# Designing a minibinder for an S100-A1-like protein

The target is an S100-A1-like protein from the humphead wrasse, Cheilinus undulatus. Its binding site is a mostly helical surface of hydrophobic side chains interspersed with charged ones.

Target sequence: MDPMRDPSAMEFSVACIVGIFNRYSGGAESLTKCQAKDLLKAEMPELVEAADSREGFDALFDSLDCNDDGKICFPEFIQMVGFMATAFNEMFIRMQQQCGK

Starting binder, 87 residues in three helices: PSEEEKERIREENRKLIEEGLEEYEEVLEEEVEELGMPPEIADDAIDVTERTLEAANQKVPSKNFIKQLFFLAAGLIILMIRRAANN

A model of the two together, with the target as the first chain:
């Protein structure tokens, strides 16, 4: 076994997802709404900017107020990542169909 | 929670989704037009977003989960459209 082998892209991706959650949760089981907003702004700034570029998306973003309701536990965070990946893949395929003619 | 309670929660979330989709559609149509892309791209974006949120809603998530997932999916798809238009 090669002790100098870098982790695979998949292994690295999983470790990063876990690390990011705990970085913002401070090791707690859940992110508060404020911690989740901090995570989004710090780790996905272009995505947040795209979502905030229109008046309607400002309203959606502002609905994520900071209170005890709506905390996001780790399994929910992972579900959210999974739904995002699914949406990305489906949209990617549709956009290829538009470009591929 | 009973199946009746689960369905009540799904209906509450569905109303949030429907209200958000109305605003999202307006934003997408404007964005796609400004970028000079085919209007079918806006239709695809709406359909993908709606399908994603409905799939999530089957798991009877919290309202905050739905709102946040909507925000993220919309942002992701808009970013994809913008990057495609710049190529």

All structures and outcomes here are computer predictions, untested by experiment. Each round mutates the current lead, initially the starting binder, and is compared with it. Residues belong to the binder unless marked as the target's.

## Round 1

Q: What does E34->D + K59->R + F65->E + K67->E do across the three helices?

A: It is predicted to diminish binding. F65 lies against target E76, Q79, M80 and F83, whereas E65 loses that packing and puts a negative charge near target E76, a likely penalty. D34 also gives up a salt bridge to target R54.

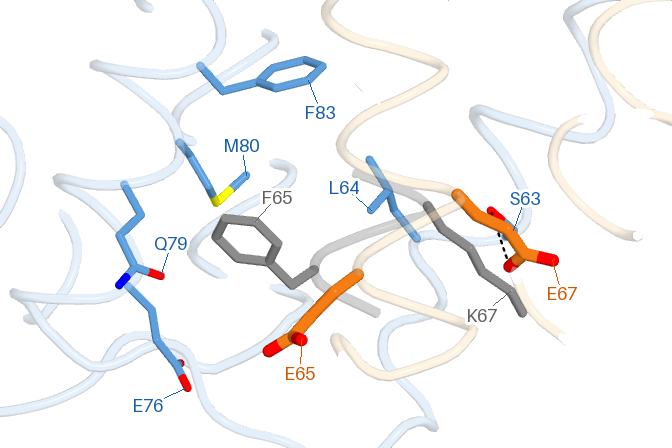
F65->E + K67->E near target S63, E76 and F83, with old side chains gray, new ones orange and target residues blue. The close-ups each come from a single predicted structure, whose polar contacts are dashed; the description keeps to bonds found in a majority of the models.

## Round 2

Q: How does L79->E + M80->F fare in helix 3?

A: The pair is expected to hurt. F80 keeps methionine's partners, target F88, M91, F92 and M95. The likelier cause is E79, which replaces a neutral side chain against target E46 with a like charge.

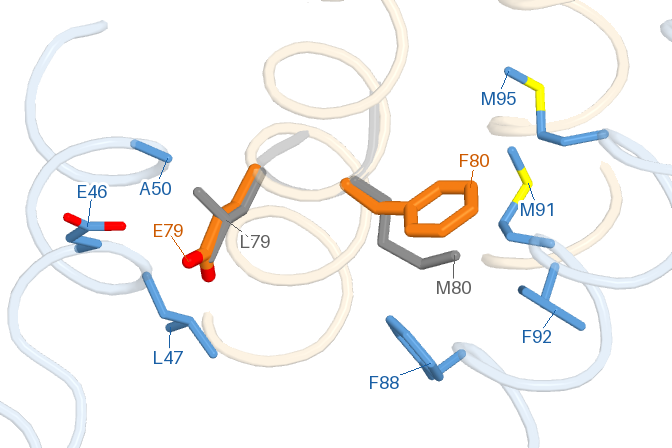
M80->F + L79->E near target E46, F88 and F92.

## Round 3

Q: What follows from A56->V in helix 2 + F71->Q in helix 3?

A: Predicted binding diminishes sharply. F71 nestles against target V48, A51 and F61, while polar Q71 meets only target L60. Lost hydrophobic packing is a plausible cause, though V56, still on target F83, may contribute.

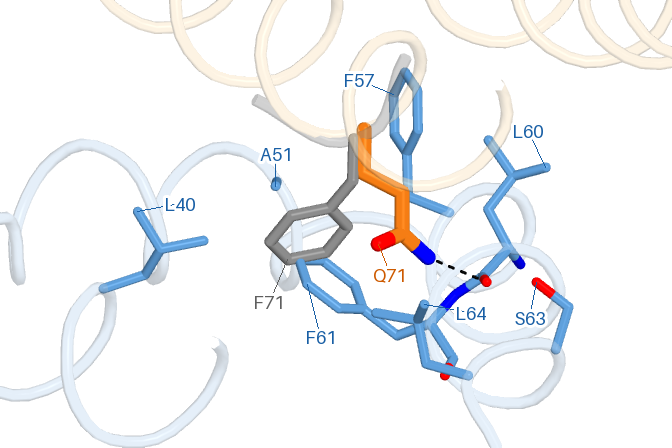
F71->Q near target A51, L60 and F61.

## Round 4

Q: What about L69->S + L79->K + M80->I + R83->Y, all in helix 3?

A: These are expected to hurt badly. K79 gains a salt bridge to target E46, but Y83 loses one. S69 leaves target F83, and I80 retains only target F88. The new charge pair apparently cannot offset the losses.

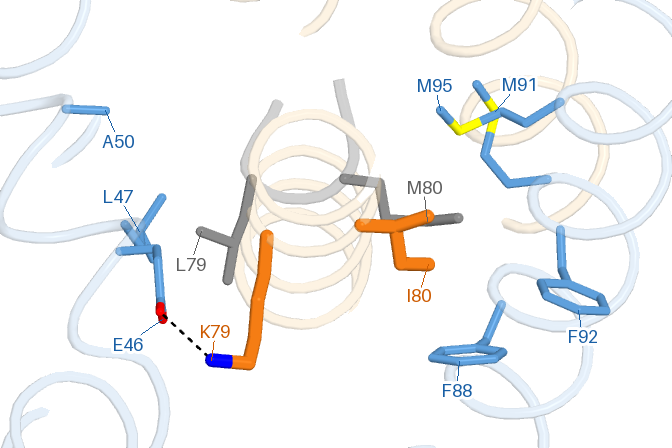
M80->I + L79->K near target E46, F88 and M91.

## Round 5

Q: Does A55->M + K59->R in helix 2 matter?

A: Predicted binding hardly changes, and the lead stays. M55 merely grazes target F83 and T86, while R59 rests on target F83 as lysine does.

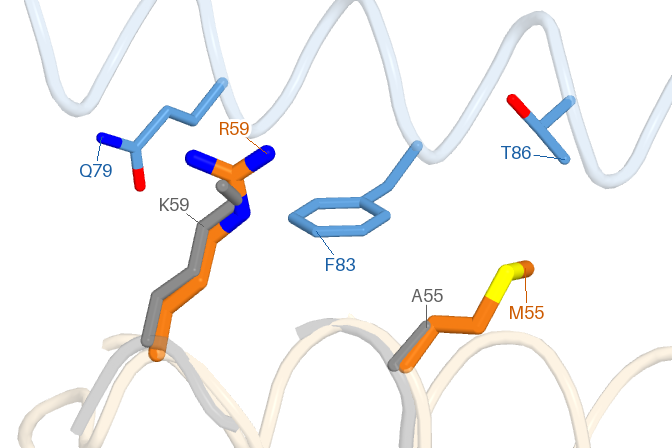
K59->R + A55->M near target Q79, F83 and T86.

## Round 6

Q: How does helix 3 take L76->F + I78->N?

A: The combination is predicted to diminish binding. F76 keeps target L47 and F88 but loses target M84, and N78 abandons isoleucine's packing on target A50 and F57. Either a rigid ring or a short polar side chain could be the poor fit.

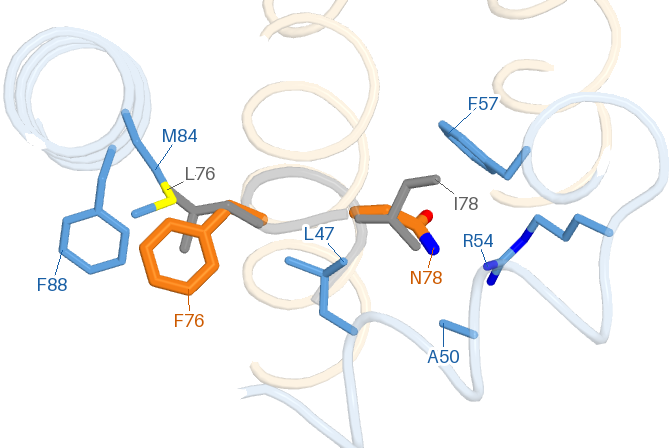
L76->F + I78->N near target L47, A50, F57 and M84.

## Round 7

Q: What comes of Y24->M + E31->Q in helix 1 + F70->M + I77->M in helix 3?

A: Binding is expected to stay about level, so none is kept. M77 adds target A87 to its contact with target M91, while M70 only brushes target L60. Helix 1 loses its salt bridges to target R54, suggesting they are dispensable.

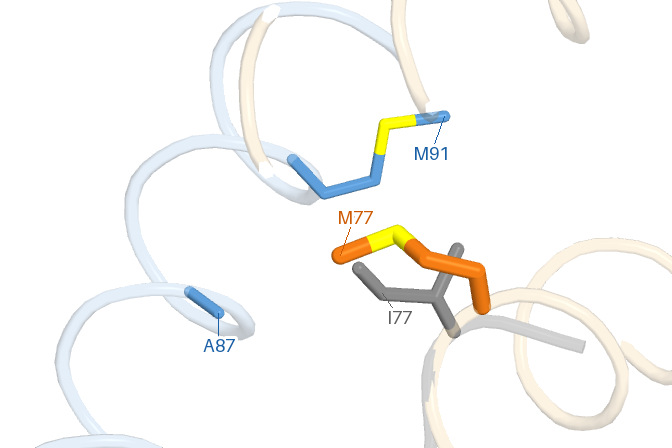
I77->M near target A87 and M91.

## Round 8

Q: Where does E31->D + A56->V + N64->K + L72->A take the design?

A: It is predicted to diminish binding greatly. L72 reaches target L40, M80 and M84, but A72 falls short of target L40, possibly leaving a cavity. K64 loses asparagine's contact with target K33. V56 also appears in round 3, so it remains a suspect.

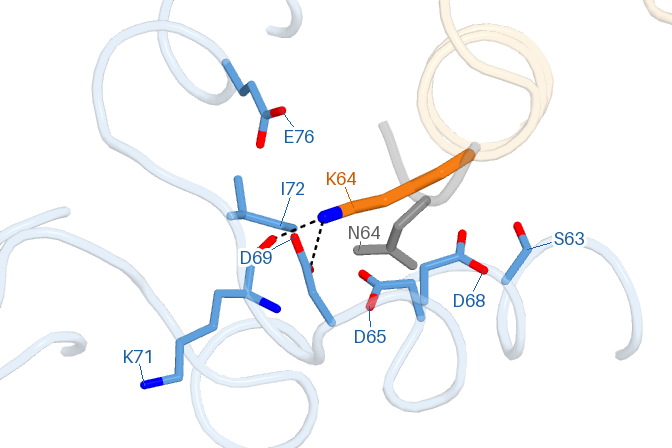
N64->K near target D65, D69 and K71.

## Round 9

Q: What is the effect of F70->I + M80->L in helix 3?

A: They are expected to hurt severely. I70 still touches target L60, and L80 keeps all of methionine's partners. Some packing shifts around target F83, but the contacts do not explain so large a drop.

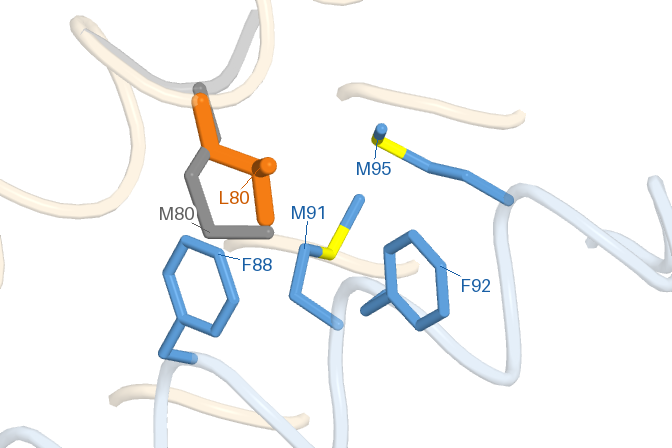
M80->L near target F88, M91, F92 and M95.

## Round 10

Q: How does V48->F in helix 2 + R82->S + R83->Q + A84->E in helix 3 turn out?

A: Predicted binding diminishes steeply, and the binder cannot be reliably placed. In the lead, V48 sits among target A87, E90, M91 and R94, where a ring might not fit. R82 and R83 pair with target E49 and E46, so removing their charges may also matter.

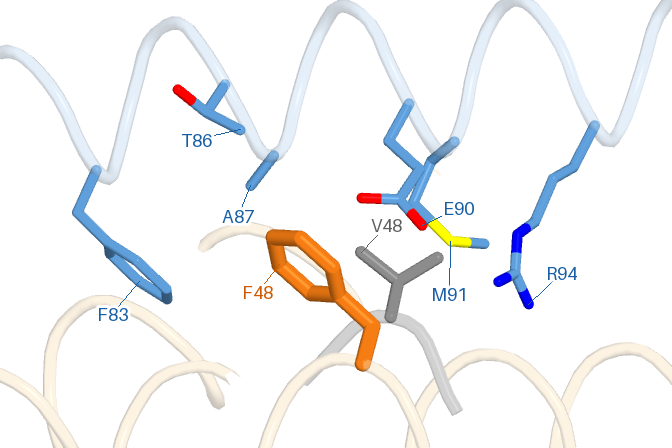
V48->F near target A87, E90, M91 and R94.

## Round 11

Q: What happens with D44->N in helix 2 + L69->V in helix 3?

A: Little change in binding is predicted, and the lead stands. N44 trades a salt bridge with target R94 for a hydrogen bond, and V69 preserves the hydrophobic contact with target F83.

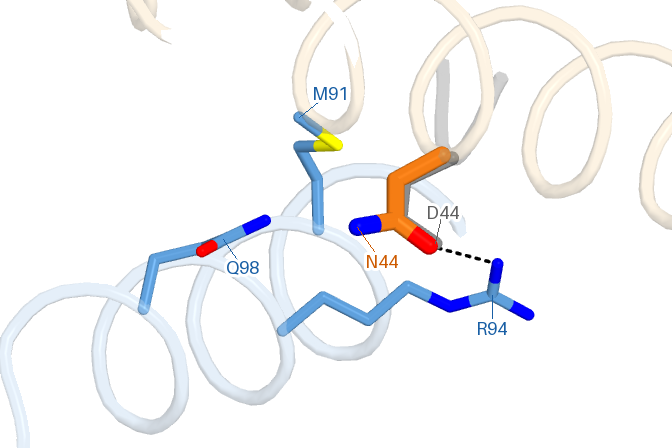
D44->N near target M91, R94 and Q98.

## Round 12

Q: Does Y24->F in helix 1 + M80->V in helix 3 make a difference?

A: They are expected neither to help nor to hurt, and are set aside. F24 moves from target F57 to target R54. V80 holds target F88 and M91 but loses target F92 and M95, so methionine's full reach seems optional here.

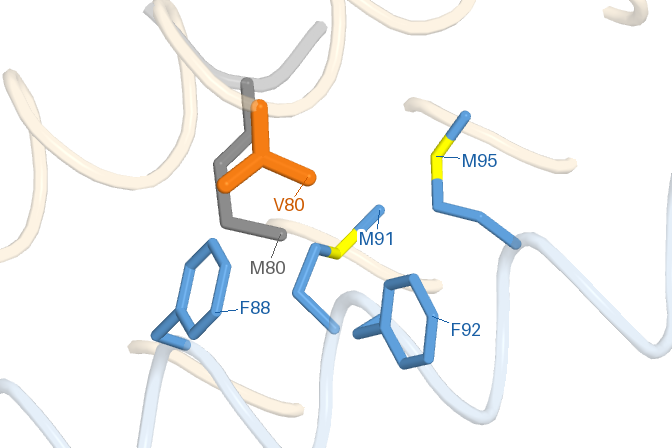
M80->V near target F88, M91, F92 and M95.

## Round 13

Q: What does E31->I + E40->N + T52->M + F71->I bring across the helices?

A: The set is predicted to diminish binding. N40 gains a hydrogen bond to target Q98, and M52 adds target T86. However, I71 leaves target V48 and A51 for target L60 and L64. As in round 3, the ring may be hard to replace.

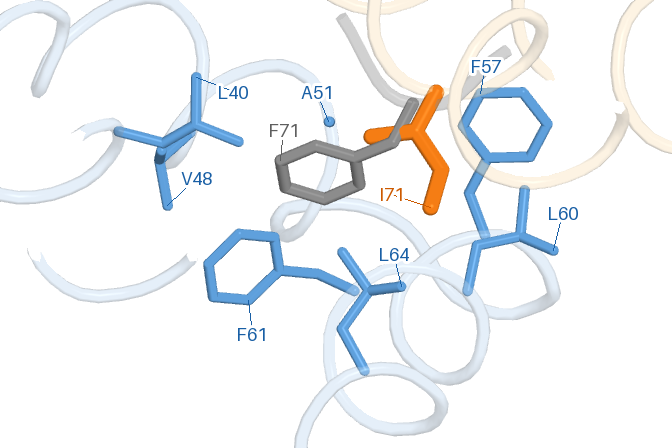
F71->I near target V48, A51, L60 and F61.

## Round 14

Q: How does D44->N fare in the pair D44->N + R83->L?

A: Together they are expected to hurt. N44 again hydrogen-bonds to target R94, while L83 makes no lasting contact. Since round 11 tolerates N44, suspicion falls on losing the salt bridge from R83 to target E46.

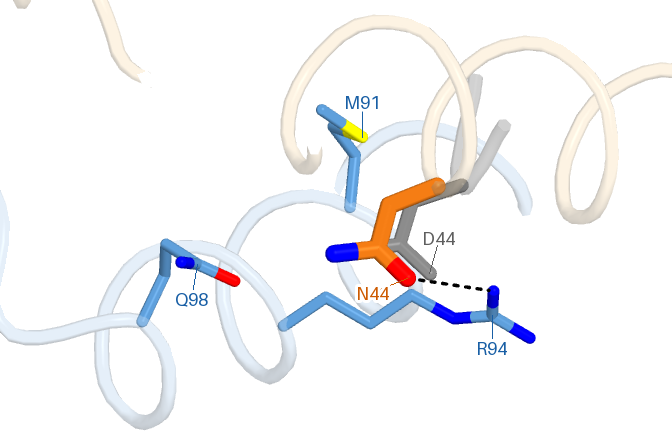
D44->N near target M91, R94 and Q98.

## Round 15

Q: What results from A73->L + I78->R in helix 3?

A: The pair is predicted to boost binding and becomes the current lead. A73 has no stable contact, whereas L73 lightly touches target F83, M84 and A87. R78 leaves target F57 but hydrogen-bonds to target S53 and the backbone of target A50, perhaps through a reach that N78 lacks. Either mutation could be responsible.

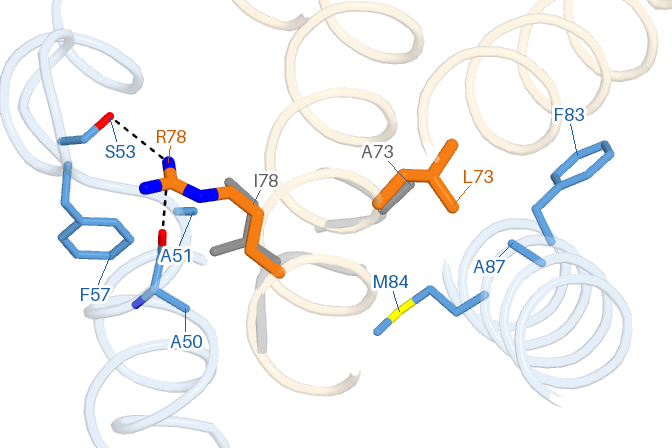
I78->R + A73->L near target A50, S53, F83 and M84.

## Round 16

Q: What does D44->Y in helix 2 + F65->K in helix 3 do?

A: A large drop in binding is predicted, with no dependable arrangement of the complex. The mutations remove the acid that pairs with target R94 and the ring against target M80 and F83. Round 1 also suggests that position 65 dislikes charge, though bulky Y44 could contribute.

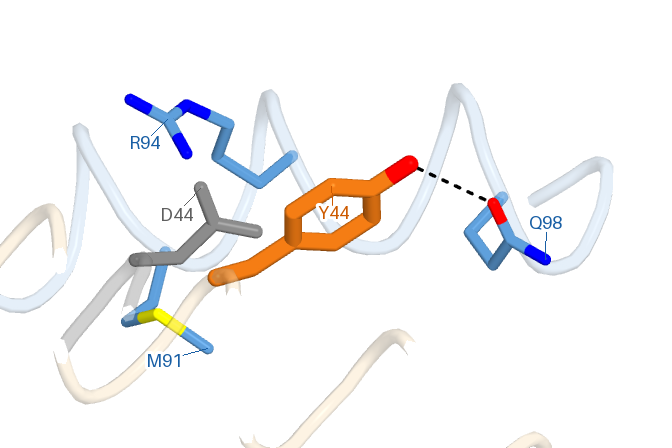
D44->Y near target M91, R94 and Q98.

## Round 17

Q: What about E25->R in helix 1 + F65->Y + Q68->I + L76->M in helix 3?

A: They are expected to help, and join the lead. Y65 stays against target E76 and M80 and adds hydrogen bonds to their backbone. I68 swaps target I72 for target F61, offering a nonpolar side chain to a nonpolar patch. Flexible M76 adds target L47 and A87 to target M84 and F88. R25, like E25, has no persistent contact. The individual contributions cannot be separated.

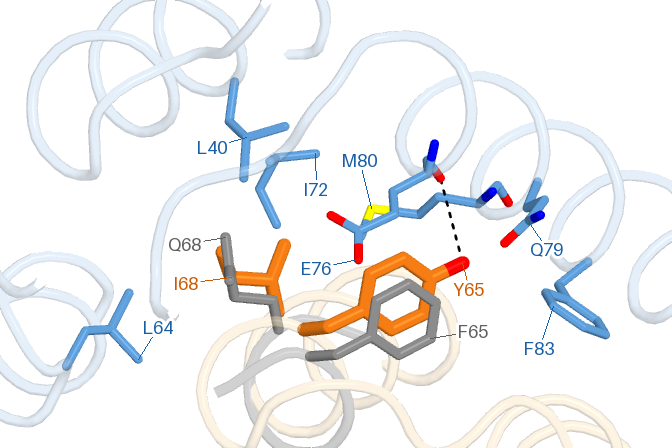
F65->Y + Q68->I near target L64, I72, E76 and M80.

## What the target wants

The best design carries the mutations from rounds 15 and 17. It is predicted to bind better than the start, with a confidently modelled interface.

Final sequence: PSEEEKERIREENRKLIEEGLEEYREVLEEEVEELGMPPEIADDAIDVTERTLEAANQKVPSKNYIKILFFLLAGMIRLMIRRAANN

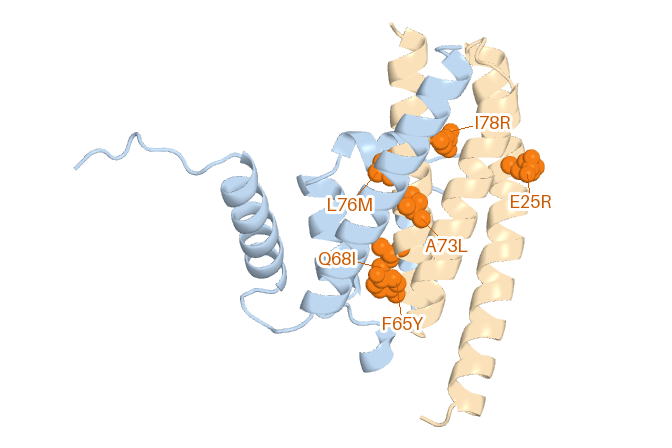
The final complex, with the target pale blue, the binder pale orange and side chains that differ from the start as orange spheres.

The predictions favor a hydrophobic face on helix 3: I68 against target F61 and L64, F71 against target V48 and A51, L72 reaching target L40, L73 on target M84, and flexible M76 between target L47 and F88. Position 65 suits an aromatic ring, with tyrosine adding backbone hydrogen bonds. M80 covers target F88 and F92, although valine is tolerated in one combination.

Among polar contacts, they favor R83 pairing with target E46, R78 reaching the backbone of target A50, and aspartate or asparagine at 44 beside target R94. Nearby, compact V48 supports helix 2, while helix 1's salt bridges appear expendable.

The predictions argue against charge at 65, an acid at 79, smaller side chains at 71 or 72, and possibly valine at 56 or bulk at 44 and 48. Every round combines mutations, so these preferences remain inferences.